# Substitutions in a nanobody against an HTH cro/C1-type domain-containing protein

The target is an HTH cro/C1-type domain-containing protein, or possibly one domain of it.

Target sequence: MKNKLEELRKEKGLSQDQFGRLMKVSRQTIISLEKGKYNPSLELAFRIAEFFNLRIEDIFMYKGDGDE

Starting nanobody (VHH): QLQLQESGPGLVKPSETLSLTCTVSGGSINFDYNNWGWIRQPPGKGLEWIGDILRRGYLVYNPSLENRVTISVDTSKNQFSLKLSSVTAADTAVYYCAREKRILSSGTLETVRGQGTLVTVSS

Folding the sequences together gives this model.
């Protein structure tokens, strides 16, 4: 899933390790999320959105089931 | 026009607690799309995020500060504060309070920052 997570994290000046600690997930989970290889759980998505003061859809771009 | 002003002692002894207050004027402390928090700049170094008050009043802190940080808010006085415990010379910095507002349509981060106050940790 395409997302702005790396951009937002760097804007805050946080390493992947620091951000993982804030979100209660591993550094590797943050890496996989930023690369778009892993979709966050709903709870994790809400936690991320709350931290950045954004909506989930402002961070994670859902494309649906078809090619877009 | 929103303005933020830091106040507190400029000199703190090692092992003691650094305590600062941010007084907000020209607007009210609220948590709708606004984060209220603290940053600092050690001499000759870049800015370091300390912590924020998020929407719904939740507090988040930089993990690198190892639970030495406490941020509190008093909406009736339109103030928020920073306490940093067990200070050392490494905590000498210019401390700023700030309001960060996310502009959803552009993603731009708008920041209003105080003038900054130098806190020196020294015997």
């Amino acid at each position: 899933m395409k997302n702005k997570l790396e951009e937002l994290r760097k804007e805050k000046g946080l390493s992947q390790d620091q951000f993982g600690r804030l979100m209660k997930v591993s550094r590797q989970t943050i890496i996989s999320l930023e690369k778009g290889k892993y979709n966050p759980s709903l709870e994790l998505a809400f936690r991320i959105a709350e931290f950045f003061n954004l909506r989930i859809e402002d961070i994670f771009m859902y494309k649906g089931d078809g090619d877009e | 026009q929103l303005q933020l002003q830091e106040s507190g002692p400029g000199l703190v002894k090692p092992s003691e607690t650094l305590s600062l207050t941010c007084t907000v004027s020209g607007g009210s402390i609220n948590f709708d799309y606004n984060n209220w928090g603290w940053i600092r700049q050690p001499p000759g170094k870049g800015l370091e995020w300390i912590g924020d008050i998020l929407r719904r009043g939740y507090l988040v802190y930089n993990p690198s500060l190892e639970n030495r940080v406490t941020i509190s808010v008093d909406t009736s006085k339109n103030q928020f504060s920073l306490k940093l415990s067990s200070v050392t010379a490494a905590d000498t910095a210019v401390y700023y309070c700030a309001r960060e507002k996310r502009i959803l349509s552009s993603g731009t981060l708008e920041t209003v920052r105080g003038q900054g106050t130098l806190v020196t940790v020294s015997s």

All structures and binding outcomes here are computed predictions, not measurements.

## CDR1 and target N53

The first variant carries N34L in the binder's CDR1 (numbered sequentially along the chain), and its predicted affinity roughly matches that of the starting design. Both asparagine and leucine only graze target N53, so the hydrophobic side chain apparently finds little to bury. The starting design remains the reference, meaning the best design so far and the one on which the next variant is built.

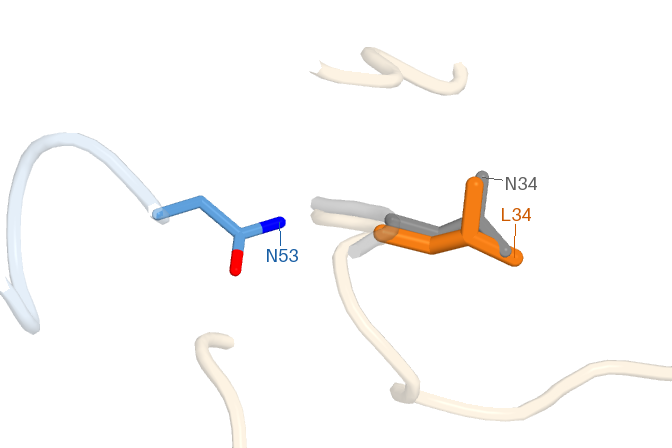
N34L beside target N53, with the old side chain in gray, the new one in orange and the target in blue. Dashes in these pictures mark polar contacts in a single prediction; the text counts only contacts that most of the models share.

Y33N leaves predicted affinity essentially as it is. Binder residue 33 hydrogen-bonds to target N53 through its own backbone, which probably explains why the aromatic ring is dispensable. A hydrogen bond from binder R55 to the backbone of target L54 disappears at no evident net cost. The substitution is not kept.

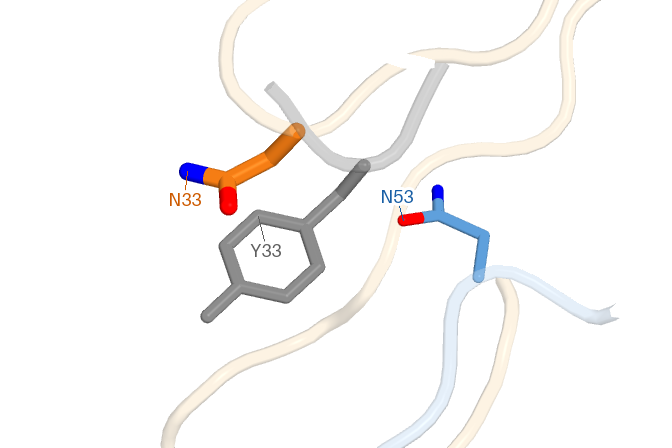
Y33N on the binder, shown with target N53.

The binder bearing N35H is predicted to engage the target far more tightly than the reference does. Asparagine only brushes target F51 and N53, whereas histidine hydrogen-bonds to the backbone of target E50 and rests against N53. Its ring plausibly supplies both the reach for that bond and a flat face for packing.

The gain comes despite losses elsewhere: binder L54 stops packing against target F51, binder R55 loses its bond to the backbone of target L54, and binder E100 loses its salt bridge with target K12. This variant becomes the reference.

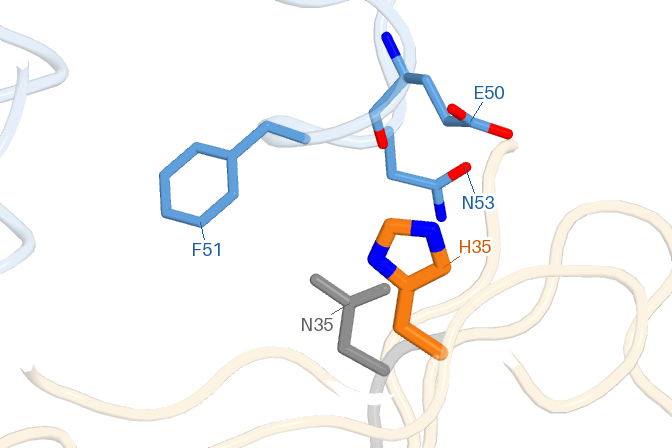
N35H with target E50, F51 and N53.

## Binder residues near target E50 and N53

With R55P in CDR2, predicted affinity goes down. Arginine and proline each make only glancing contact with target E50, and binder H35 even gains packing against target F51, so the contacts do not explain the drop. Proline may restrict the loop's backbone unfavorably. The binder keeps R55.

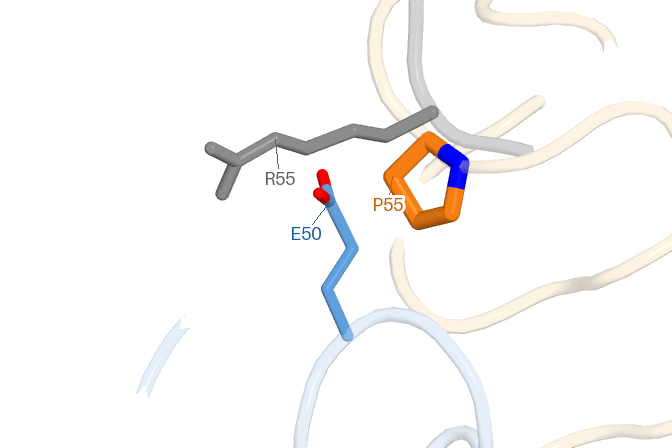
Binder R55P next to target E50.

Set against the reference, the variant combining N34T and K101Y is predicted to bind less well. Both positions, in CDR1 and CDR3 respectively, skim target N53 before and after. No contact change accounts for the result, and neither substitution can be blamed alone. Both are dropped.

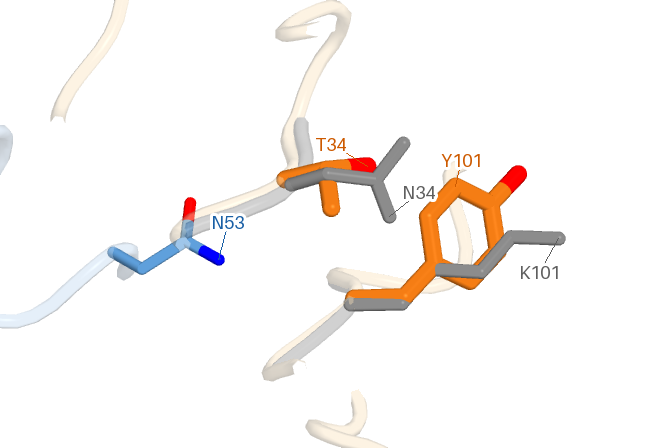
N34T and K101Y around target N53.

## CDR3 positions 109 and 107

The L109H change seems to do little for predicted binding. Leucine lies against target N53 and L54, and histidine preserves that packing while adding hydrogen bonds to the backbone of target F52 and N53. A polar group must give up water to make such bonds, so they may only repay that cost. The reference is unchanged.

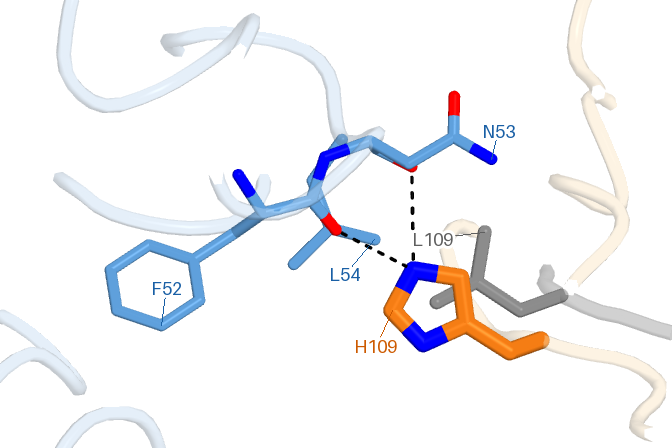
L109H with target F52, N53 and L54.

With L109R on the binder, predicted affinity increases relative to the reference. Arginine also retains the packing against target N53 and L54 and hydrogen-bonds to the backbone of F52, but it adds a salt bridge with target E11. Its long aliphatic stem can stand in for leucine while its charged tip reaches the acid. Since histidine's backbone bonds bring no clear gain, the salt bridge is the likeliest source of this one. L109R joins N35H in the reference.

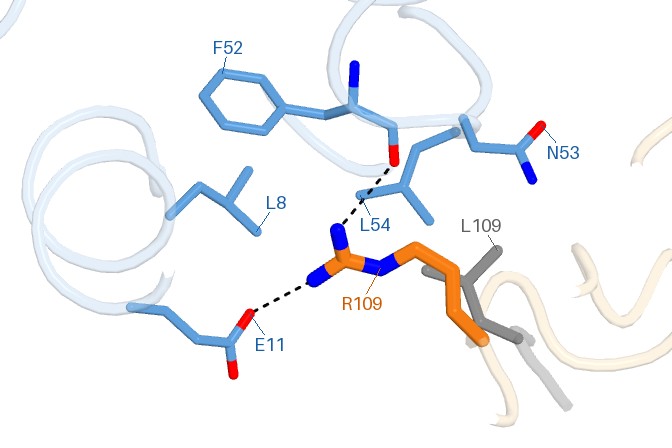
L109R among target L8, E11, F52, N53 and L54.

G107Y weakens predicted affinity. Glycine sits at the fringe of target L54, R55 and D58, and tyrosine makes fuller contact with D58. That added contact is evidently not enough. The loop may need glycine's backbone freedom, or the ring may shield the aspartate from water without compensating it. G107 stays.

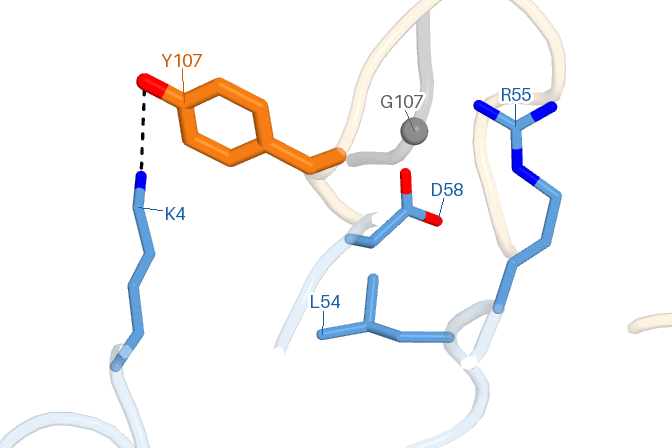
G107Y with target K4, L54, R55 and D58.

## CDR2 position 54

The binder bearing L54G is expected to hold the target less tightly than the reference does. This leucine has only marginal contact with target E50 and F51, and glycine has no lasting contact at all. Meanwhile, binder H35 loses its hydrogen bond to the target E50 backbone, and binder D52 loses its salt bridge with target K12. That suggests the leucine supports neighboring residues in their binding positions, and it is retained.

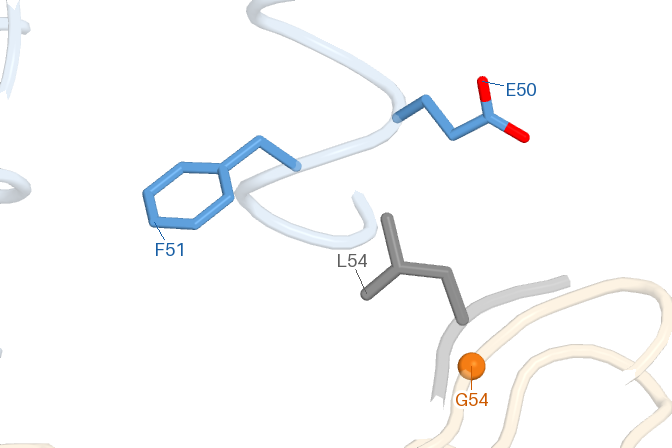
Binder L54G near target E50 and F51.

## The basic residues of CDR3 and CDR2

For R102V together with R109V, predicted affinity falls sharply. In the reference, both arginines lie against target N53 and L54, and R109 also bonds to target E11 and the F52 backbone. The double variant cannot be placed reliably on the target, so its contacts are unknown. Short, uncharged valines would be poor substitutes for that reach and charge, but the loss cannot be divided between them. Neither is carried forward.

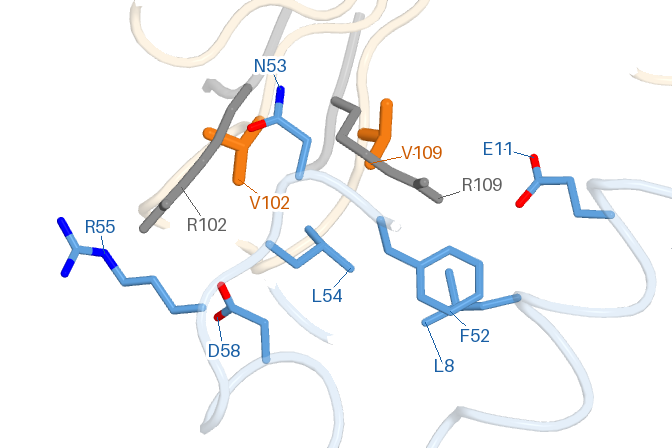
R102V and R109V with target residues including E11, F52, N53 and L54.

Compared with the reference, the R102E variant shows inferior modelled binding. Glutamate keeps the packing against target N53 and L54 and adds a hydrogen bond to the backbone of target R55. Elsewhere, binder R55 gains a hydrogen bond to target N53, and binder L104 settles against target R55. However, the new carboxylate lies close to target D58, and repulsion between the two acids plausibly outweighs these additions. R102 stays.

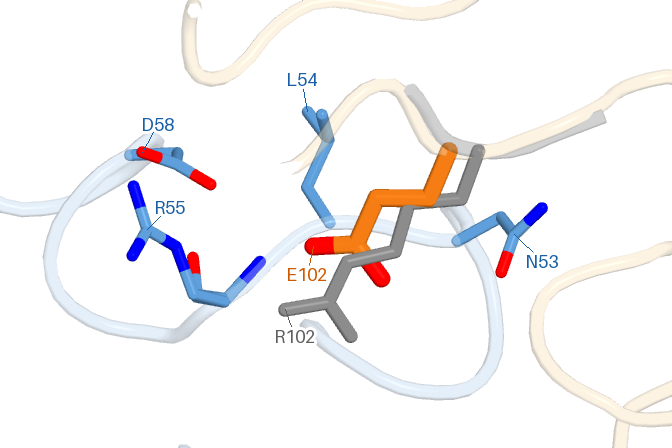
R102E with target N53, L54, R55 and D58.

The binder's R55K change seems neither to help nor to hurt predicted affinity. Lysine packs against target E50, which arginine only grazes, and it preserves the positive charge. Taken with R55P, this suggests that the position accepts a flexible basic residue, though it does not separate charge from backbone effects. The reference keeps its arginine.

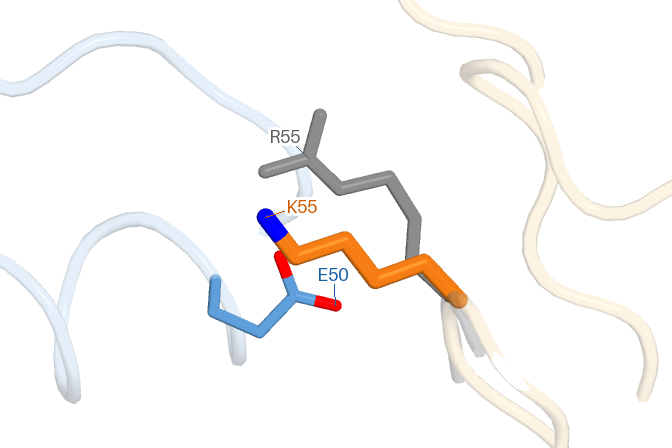
Binder R55K alongside target E50.

With K101P on the binder, computed affinity decreases relative to the reference. Residue 101 hardly meets target N53 in either form, but other CDR3 contacts shift. Binder I103 gains packing against target L54 while R102 loses it, and binder R109 loses both its salt bridge with target E11 and its packing against N53. Proline probably reshapes the loop that presents these arginines. It is not adopted.

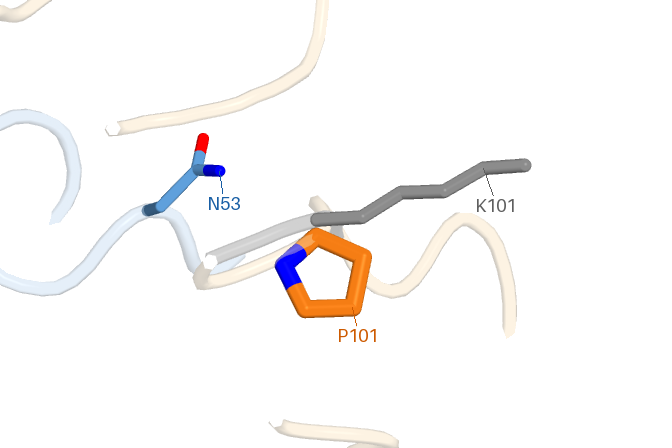
K101P beside target N53.

## CDR1 and the neighboring loops

Combining H35S with R102W greatly weakens predicted affinity. Serine lacks histidine's hydrogen bond to the target E50 backbone and only brushes target N53. Tryptophan lies against target L54 and D58, where arginine lay against N53 and L54, and binder R109 also loses its packing against N53.

New packing of binder L54 against target F51 and binder Y58 against target E50 does not make up the difference. A loosened grip around target N53 is a reasonable explanation, though either substitution could dominate. Both are discarded.

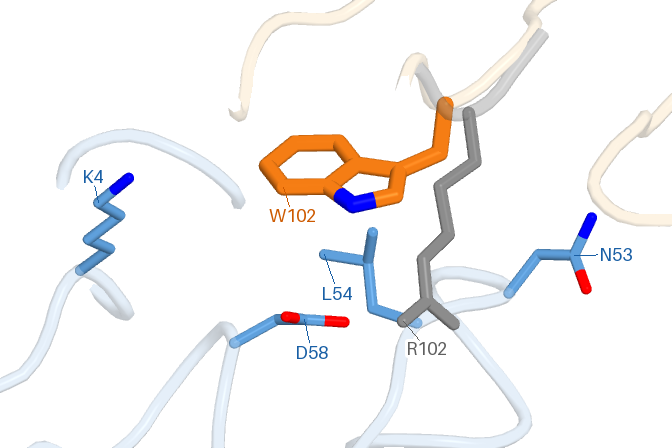
R102W with target K4, N53, L54 and D58, with the old binder overlaid on the new pose.

The binder bearing Y33N and L59P is predicted to engage the target more tightly than the reference does. Residue 33 keeps its backbone hydrogen bond to target N53, and residue 59 in CDR2 has no persistent target contact as either leucine or proline. The contacts therefore leave the gain unexplained.

Y33N alone is about neutral in the starting design, which hints at a role for proline, perhaps in steadying CDR2. But the background now differs and L59P is never tested alone, so the credit belongs to the pair. Both enter the reference.

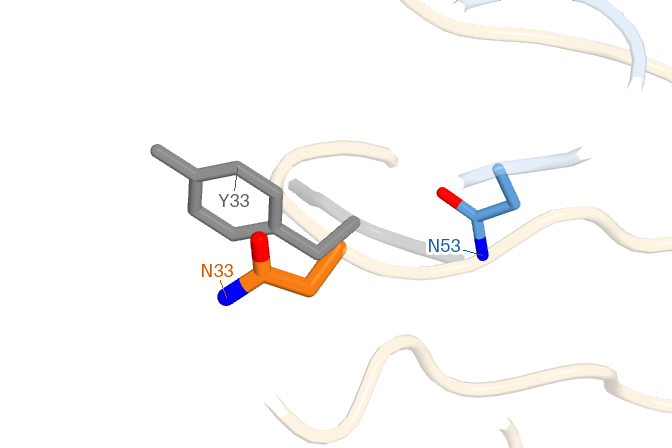
The Y33N substitution, shown with target N53.

With H35N, which restores the starting residue, predicted affinity goes down. Asparagine still packs against target N53 but does not make the hydrogen bond to the target E50 backbone. CDR2 picks up contacts without recovering the loss: binder L54 packs against target F51, binder R55 hydrogen-bonds to target N53, and binder R56 packs against target E50. This reversal supports the inference that histidine's bond matters, and H35 stays.

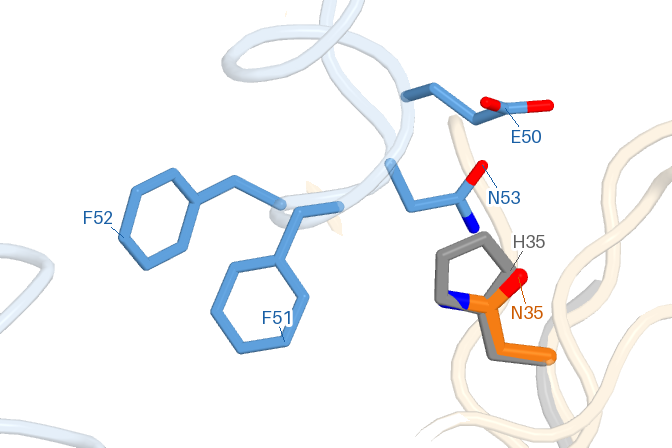
H35N with target E50, F51, F52 and N53.

## The whole interface

The best design overall carries Y33N, N35H, L59P and L109R. It is predicted to bind far better than the starting nanobody, with moderate confidence in the modelled interface.

Final sequence: QLQLQESGPGLVKPSETLSLTCTVSGGSINFDNNHWGWIRQPPGKGLEWIGDILRRGYPVYNPSLENRVTISVDTSKNQFSLKLSSVTAADTAVYYCAREKRILSSGTRETVRGQGTLVTVSS

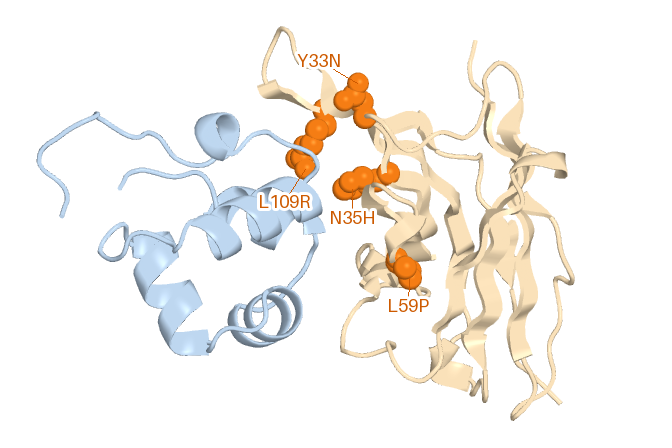
The final complex, with the target in pale blue, the binder in pale orange and side chains that differ from the start as orange spheres.

The predictions favor a binder that surrounds the target stretch from E50 to L54, where a helix gives way to a loop. Histidine at binder position 35 has the strongest support, reaching the target E50 backbone while resting against N53. Position 109 does best with arginine, which combines packing and a backbone hydrogen bond with a salt bridge to target E11. Arginine is also preferred at 102, against target N53 and L54, while binder residues 33 and 100 hold N53 through their backbones.

Beside this patch, binder W49, V60 and P63 cover a largely hydrophobic surface that includes target L14, L22 and F51, and binder D52 pairs with target K12. These contacts appear in both the starting and final models, so nonpolar side chains and an acid, respectively, look suitable, although no variant tests them.

Among the binder's supporting positions, the predictions favor keeping L54 and G107, using arginine or lysine at 55, and taking N33 and P59 together. They disfavor an acid at 102 near target D58, replacing both CDR3 arginines with valine, and proline at 55 or 101. Extra contacts alone do not reliably improve predicted binding to this target, particularly when the interactions of binder H35 or R109 are lost along the way.